Q: The target is a MarR family transcriptional regulator from Streptococcus, with this sequence: MEHEHIGVLIKMASLEFDRQSNNLLISENLTASQFKILKYLTLHPQASVRQIDLELFFGMTNPTVTGIIQNLEKKELITRQNHPVDRRSKVILLTEKAMTMHDKILETSNLIEAGFTNKLNPEEIALLRPLLIKLLKTQHEKVNKGGLNASQ

The starting minibinder is: MSEELREKIRKEFIFYELNGMSIDEILEELKKIATKEQAFEVMLEHLEAFAGKAKYFREKREELLRAIEESR

Structure prediction before any mutation:
């Protein structure tokens, strides 16, 4: 691994993050993909998130996001409605059940992060975070303008 | 401030929050696209809208209010 390209190392770290996330989330009956969409929704106003917004933010295809949303609906954590103006858009809402879970969701996110980064000291995290955000920034700007896919 | 800028600040704030940045770190990034006062306004608006939903948002609001007071 000593000479792997940075992109390959980031992908390998992302896969390990998903493995650790899924392992911790077994007790919550959630996958890492379900959890990250659920967390995203907790940080946005109700009815402000369309399915296309999730596709663009996470760099996921429509069928992939649809599958995750269907599972979250089956768990009664979200509902979908047609957008009141653009009836071809679906708006995603948290249910009252999911609303009662806000603190648990955010605490779980902190536990996953702590477990993943526990081999790094605070100075290393402080260096790493802005570099990763810099790599993501072009994609984030394109999401606001209908841009490229992103990996998570 | 324009509605376009307000929405941009809100989206940037949520992006940094999802990526685990502290209020102080987020403020440093938002100051690249807005004034400190504009960033404070939008961050507080967002956290106040959610404060009744979870203690996480209430705690983040208190952190932000301390940062605002220290900037005076």
């Amino acid at each position: 691994m000593e000479h792997e390209h940075i992109g390959v190392l980031i992908k390998m770290a992302s896969l390990e993050f998903d493995r650790q996330s899924n392992n911790l989330l077994i007790s919550e009956n959630l996958t890492a993909s379900q959890f990250k969409i659920l967390k995203y929704l907790t940080l946005h106003p109700q009815a402000s998130v369309r399915q296309i917004d999730l596709e663009l933010f996470f760099g996921m295809t429509n069928p992939t996001v649809t599958g995750i949303i269907q599972n979250l609906e089956k768990k009664e954590l979200i509902t979908r409605q047609n957008h009141p103006v653009d009836r071809r858009s679906k708006v995603i809402l948290l249910t009252e059940k999911a609303m009662t879970m806000h603190d648990k969701i955010l605490e779980t996110s902190n536990l996953i992060e702590a477990g993943f980064t526990n081999k790094l000291n605070p100075e290393e995290i402080a260096l790493l975070r802005p570099l990763l955000i810099k790599l993501l920034k072009t994609q984030h700007e394109k999401v606001n303008k209908g841009g490229l896919n992103a990996s998570q | 401030m324009s509605e376009e800028l307000r929405e941009k600040i809100r989206k940037e704030f949520i992006f940094y929050e999802l990526n685990g940045m502290s209020i102080d770190e987020i403020l440093e990034e938002l100051k690249k696209i807005a004034t400190k006062e504009q960033a404070f306004e939008v961050m507080l608006e967002h956290l106040e809208a959610f404060a009744g939903k979870a203690k996480y948002f209430r705690e983040k609001r208190e952190e932000l209010l301390r940062a605002i007071e220290e900037s005076r």

A: All structures here, and whether each change helps or hurts binding, are computed predictions that no measurement has checked.

Q: What do Glu12→Arg, Phe15→Met and Glu25→Asp do to the starting binder?

A: Together they are expected to hurt. They reverse a charge and remove an aromatic ring in helix 1, and shorten an acidic side chain in helix 2. Neither this design nor the start can be placed reliably on the target, so contacts offer no explanation.

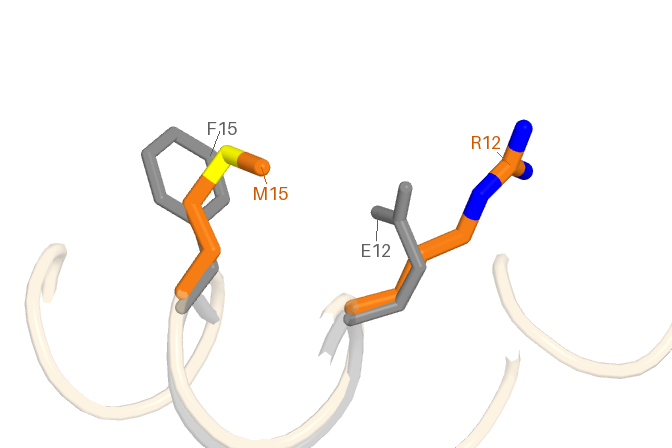
Phe15→Met and Glu12→Arg, with the old binder laid onto the new pose, old side chains gray and new ones orange; target residues, blue in close-ups, are too distant to appear here. The close-ups each come from a single predicted structure, whose polar contacts are dashed; the text goes by what most predictions agree on, which may be fewer bonds.

Q: How about Lys11→Thr, Phe15→Ile and Tyr56→Phe?

A: This set is also expected to hurt relative to the start. Threonine and isoleucine branch close to the backbone, which might unsettle helix 1, while helix 4 loses a hydroxyl. With the pose still uncertain, the cause stays open.

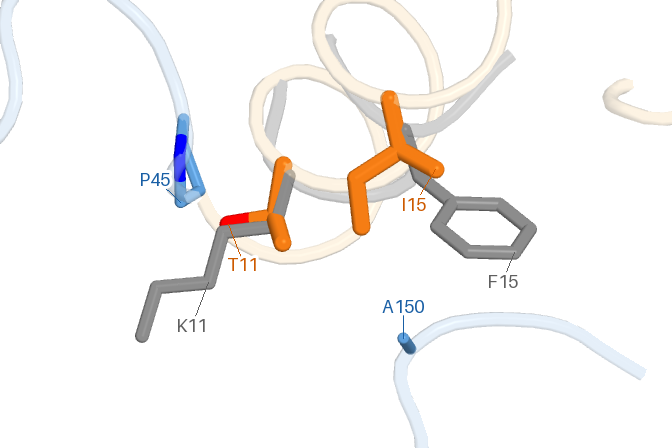
Phe15→Ile and Lys11→Thr near target Pro45 and Ala150, with the old binder laid onto the new pose.

Q: And Phe15→Tyr, Leu18→Asp and Lys53→Tyr?

A: The expectation is that they hurt. Helix 1 gains a hydroxyl and trades a hydrophobic side chain for a charged one, and helix 3 exchanges a lysine for a ring. No dependable pose emerges to show which matters.

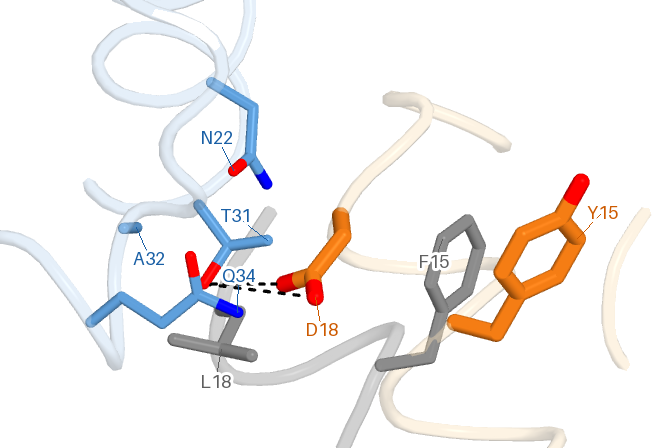
Leu18→Asp and Phe15→Tyr with target Asn22, Thr31, Ala32 and Gln34, the old binder overlaid on the new pose.

Q: What happens with Leu44→Lys, Ala54→Ser and Phe57→Leu?

A: They are expected to hurt, so the start remains the best design so far. The swaps add a charge to helix 3, make the following loop more polar and remove a ring from helix 4. The binder's placement is again too uncertain to interpret.

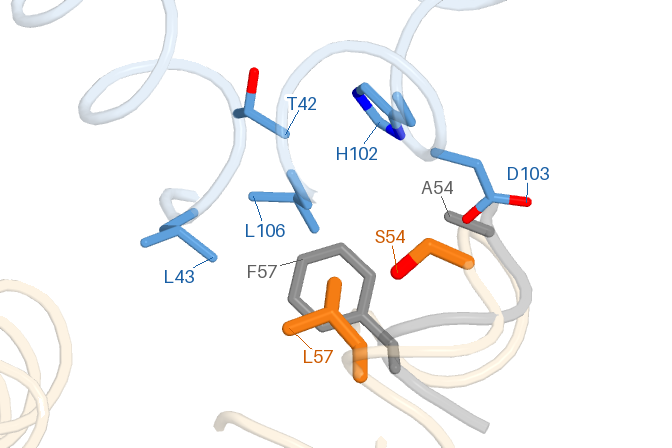
Phe57→Leu and Ala54→Ser with target Thr42, Leu43, His102, Asp103 and Leu106.

Q: What if Ala54→Ser is paired with Ile14→Met?

A: That pair is expected to hurt too. Methionine keeps position 14 in helix 1 hydrophobic but is longer and more flexible. There are no trustworthy contacts to compare, and the serine never appears alone, so neither swap can take the blame.

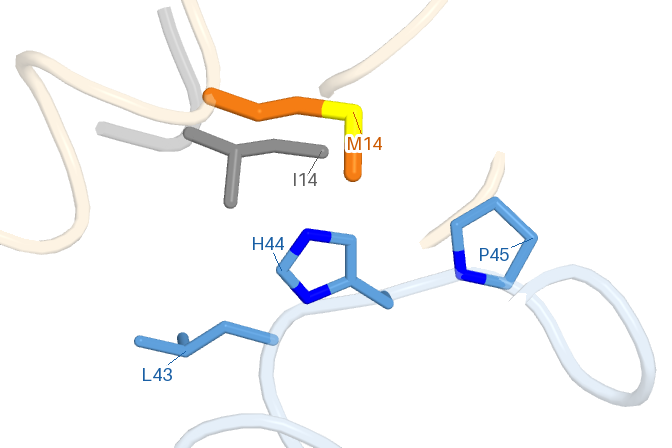
Ile14→Met with target Leu43, His44 and Pro45.

Q: How do Glu12→Lys, Leu18→Ile and Phe50→Leu fare?

A: Compared with the start, they are expected to hurt. Helix 1 receives a reversed charge and a differently branched side chain, and helix 3 loses a ring. How the binder sits remains unresolved.

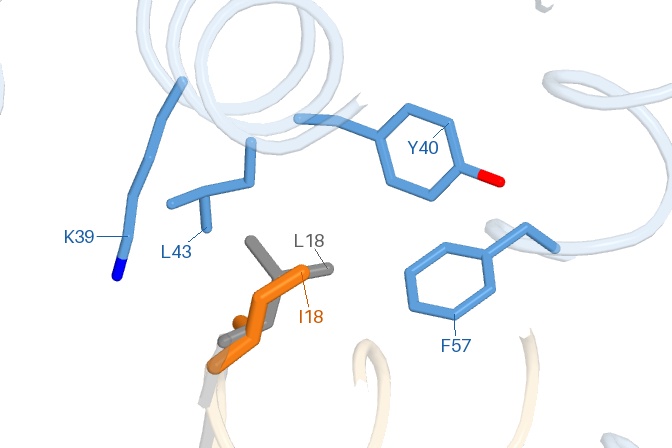
Leu18→Ile with target Lys39, Tyr40, Leu43 and Phe57.

Q: What about His46→Tyr with Phe50→Tyr?

A: These swaps are expected to hurt, and the start still stands. They put two bulky, hydroxyl-bearing rings about a turn apart on helix 3. Crowding is conceivable, but there is no reliable pose to support it.

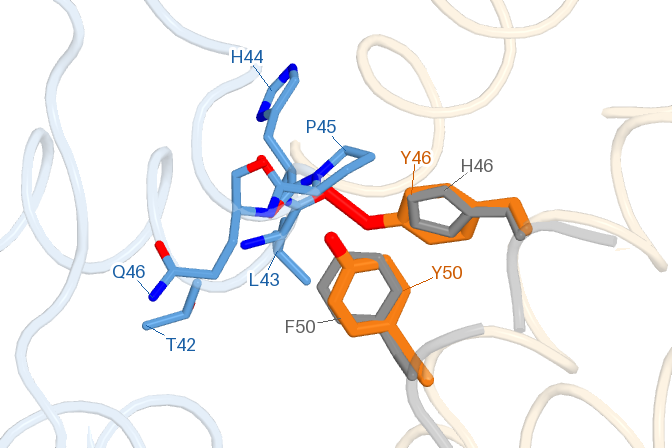
Phe50→Tyr and His46→Tyr with target Thr42, Leu43, His44, Pro45 and Gln46.

Q: What does Glu17→Leu do?

A: It is expected to help. The binder now takes a defined pose, although its Leu17, in helix 1, makes no consistent contact with the target. The benefit may be indirect: leucine favors helices, and removing a charge could make this surface a better neighbor for hydrophobic target residues. This becomes the best design so far.

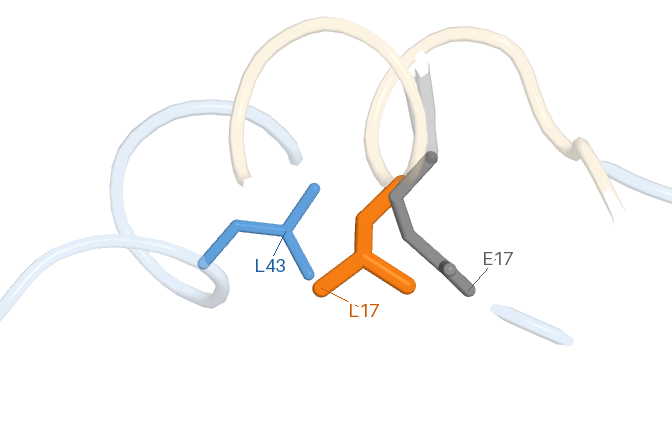
Glu17→Leu with target Leu43.

Q: Keeping Leu17, what comes of Ile14→Glu, Leu18→Phe and Arg58→Lys?

A: The trio is expected to help a great deal. In helix 1, binder Leu18 lies against target Lys39, Tyr40, Leu43 and Phe57. Phe18 keeps those neighbors, reaches target Phe58 and adds a backbone hydrogen bond to target Lys39, suggesting that a ring fills this aromatic-rich patch more fully.

Binder Glu14 rests on target His44 as the isoleucine does, and also hydrogen-bonds to it. Binder position 58, in helix 4, has no lasting contact with either side chain, while binder Phe15 picks up target Leu148. The credit cannot be divided, and all three swaps carry forward.

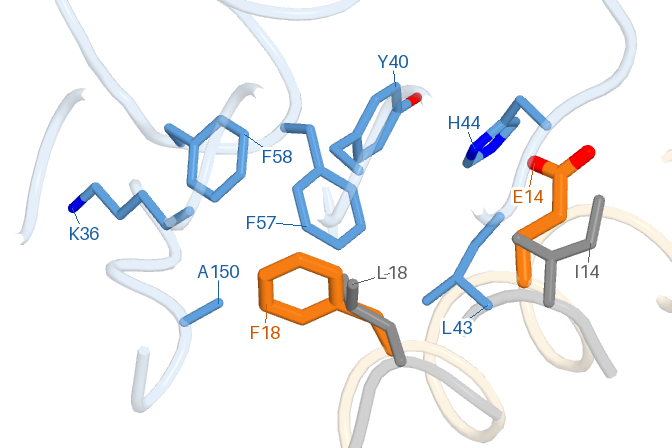
Leu18→Phe and Ile14→Glu with target Tyr40, Leu43, His44, Phe57 and Phe58.

Q: On that background, how does the binder's Phe57→Leu do alone?

A: It is expected to make little difference. The binder's ring in helix 4 touches target Thr42 and Leu43, whereas leucine reaches only Leu43. Binder Glu12 loses its hold on target His140, and binder Tyr56 its backbone hydrogen bond to target Asp103. New packing between binder Phe15 and target Leu136 may partly compensate. The swap is not kept.

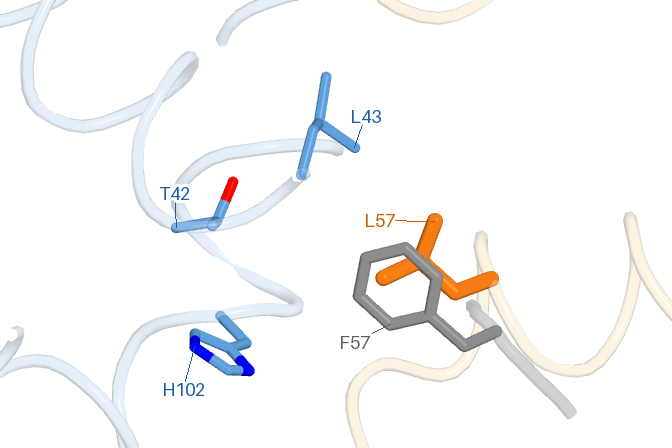
Phe57→Leu with target Thr42, Leu43 and His102.

Q: And Lys53→Phe?

A: This one is expected to hurt. Binder Lys53, in helix 3, leans on target Met99, but phenylalanine finds no steady partner and may simply leave a hydrophobic ring exposed. The hydrogen bond from binder Glu12 to target His140 also goes, as does the contact between binder Phe15 and target Leu148, though binder Asn19 gains a backbone hydrogen bond to target Arg129. Lysine stays.

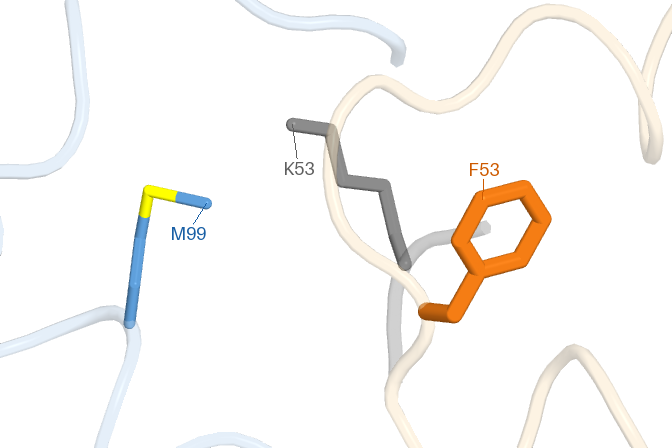
Lys53→Phe with target Met99.

Q: What is the effect of Phe15→Tyr, Glu25→Asp and Phe50→Tyr?

A: They are expected to hurt badly. In the best design so far, binder Phe15 touches target Phe57 and Leu148, binder Glu25 forms a salt bridge with target Arg129, and binder Phe50 sits against target Leu43, His44 and Pro45. After the swaps, the binder can no longer be placed with confidence. The new hydroxyls may be costly to bury, or aspartate too short for the salt bridge, but this design cannot separate those causes.

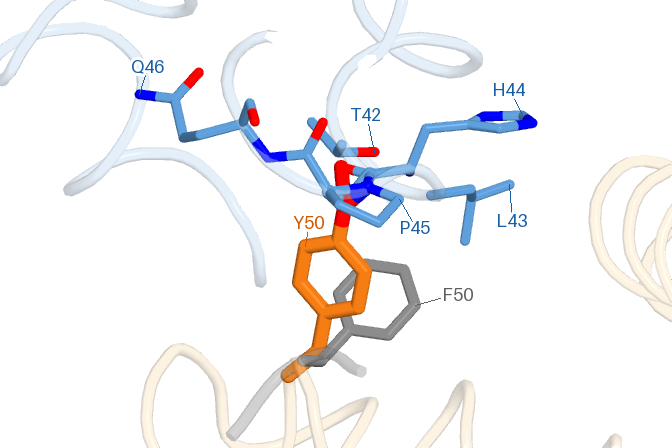
Phe50→Tyr with target Thr42, Leu43, His44, Pro45 and Gln46.

Q: How about Phe50→Trp by itself?

A: Tryptophan is expected to hurt a lot. Where phenylalanine meets target Leu43, His44 and Pro45, the larger ring retains only His44. The binder shifts, and its Glu25 loses the salt bridge to target Arg129, which instead forms a backbone hydrogen bond with binder Asn19. The likely reading is that this spot cannot take the extra bulk without disturbing the rest of the interface.

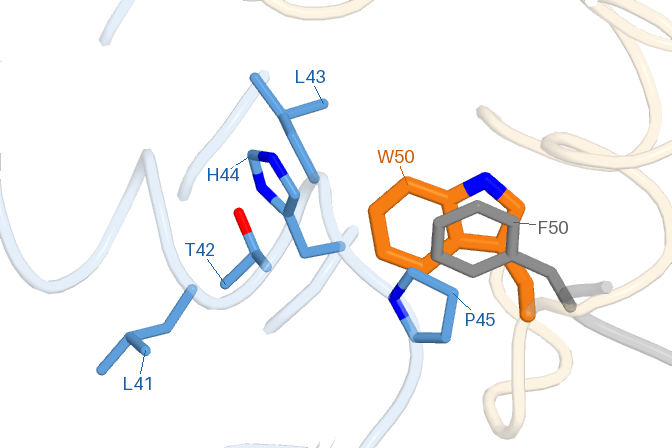
Phe50→Trp with target Leu41, Thr42, Leu43, His44 and Pro45.

Q: What do Glu14→Ile and Phe50→Thr do to the best design so far?

A: They are expected to help greatly, and both carry forward. Restoring binder Ile14 gives up the hydrogen bond to target His44 but keeps the packing there and adds target Tyr40. Binder Thr50 stays against target His44 and Pro45 while letting go of Leu43.

The pose shifts, so that binder Leu17 now meets target Leu43 and binder Lys53 hydrogen-bonds to the backbone of target Leu41 and Thr42. Binder Glu12 and Phe15 part from target His140 and Leu148, respectively. A smaller residue at 50 may let helix 3 settle more snugly, though its share cannot be separated from the isoleucine's.

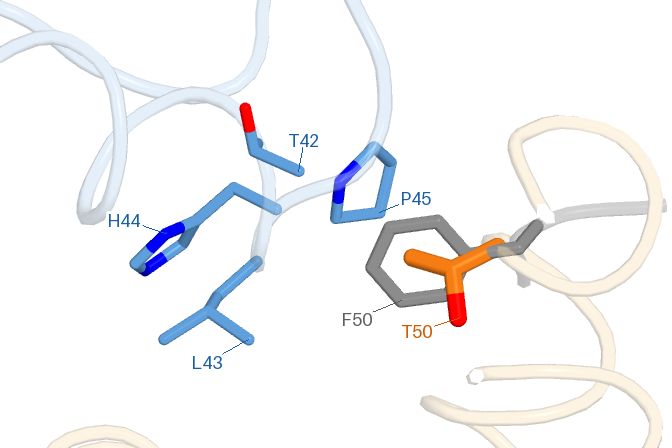
Phe50→Thr with target Thr42, Leu43, His44 and Pro45.

Q: With those in place, what about Lys53→Thr?

A: The swap is expected to hurt. Binder Lys53 hydrogen-bonds to the backbone of target Leu41, Thr42 and His44, and lies along target Thr42 and His102. A target helix ends here, and the free carbonyls at such an end suit lysine's positive tip. Threonine, probably too short, holds no contact.

The binder also moves: its Leu17 leaves target Leu43, and its Phe57 leaves target Leu106. Binder Ala54 meets target His102 and binder Tyr56 gains a backbone hydrogen bond to target Asp103, apparently without making up the loss.

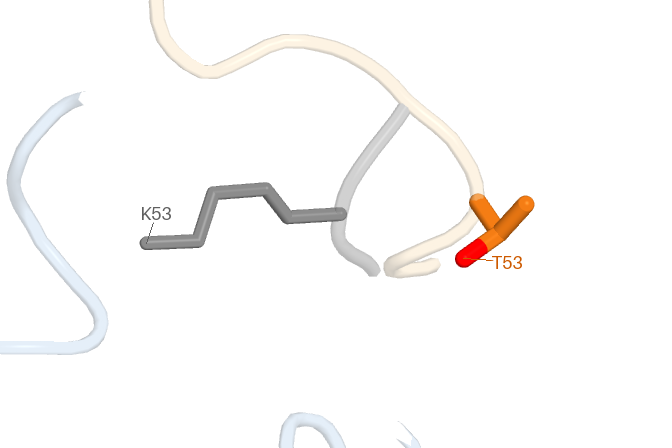
Lys53→Thr with the old binder laid onto the new pose and no target residue near enough to draw.

Q: How does Phe18→Tyr compare?

A: It is expected neither to help nor to hurt. Binder Tyr18 keeps the packing against target Lys39, Tyr40, Leu43, Phe57 and Phe58 and the backbone hydrogen bond to Lys39, and adds a hydrogen bond to the backbone of target Lys36. That bond may only repay the cost of taking the hydroxyl out of water. Phenylalanine is retained.

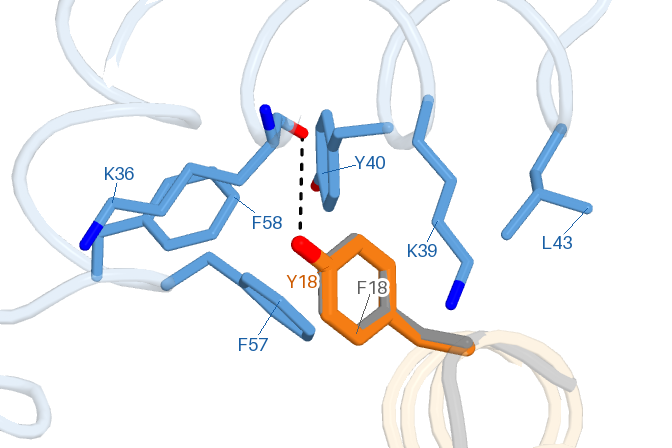
Phe18→Tyr with target Lys36, Lys39, Tyr40, Leu43, Phe57 and Phe58.

Q: Which design ranks highest overall?

A: The one that differs from the start by Glu17→Leu, Leu18→Phe, Phe50→Thr and Arg58→Lys. It is predicted to bind far better than the start, with a confidently modelled interface. Its sequence is: MSEELREKIRKEFIFYLFNGMSIDEILEELKKIATKEQAFEVMLEHLEATAGKAKYFKEKREELLRAIEESR

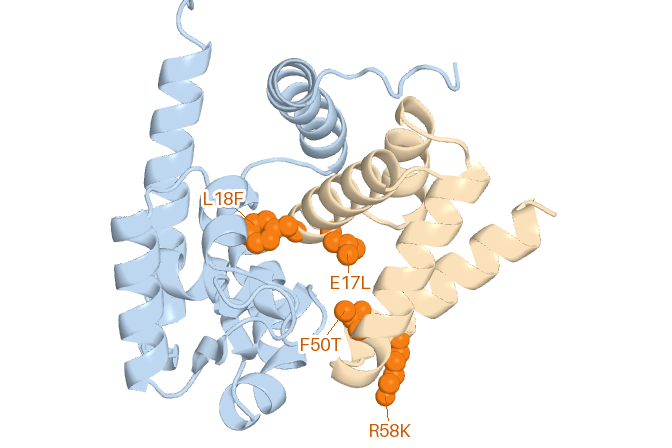
The whole final complex, with the target pale blue, the binder pale orange and side chains that differ from the start as orange spheres.

Q: What does this target want from a binder?

A: The predictions favor a hydrophobic face on helix 1. At its center is a ring at binder position 18, phenylalanine or tyrosine, against target Lys39, Tyr40, Leu43, Phe57 and Phe58. Around it, binder Ile14 meets target Tyr40 and His44, binder Phe15 meets target Phe57 and Leu136, and binder Leu17 meets target Leu43.

On helix 3, they favor lysine at 53 to reach the target's backbone and, less certainly, a small residue such as threonine at 50, beside target His44 and Pro45. Binder His46 adds a hydrogen bond to the backbone of target Leu43. On helix 2, the acidic Glu25 and Glu29 pair with target Arg129 and Lys137. On helix 4, binder Tyr56 and Phe57 cover target Leu106, though leucine at 57 does about as well in an earlier design.

The predictions argue against glutamate at binder position 17, tryptophan at 50, and phenylalanine or threonine at 53. Designs that replace binder Phe15 or put tyrosine at 50 also rank lower, but always alongside other swaps, so those cautions are weaker.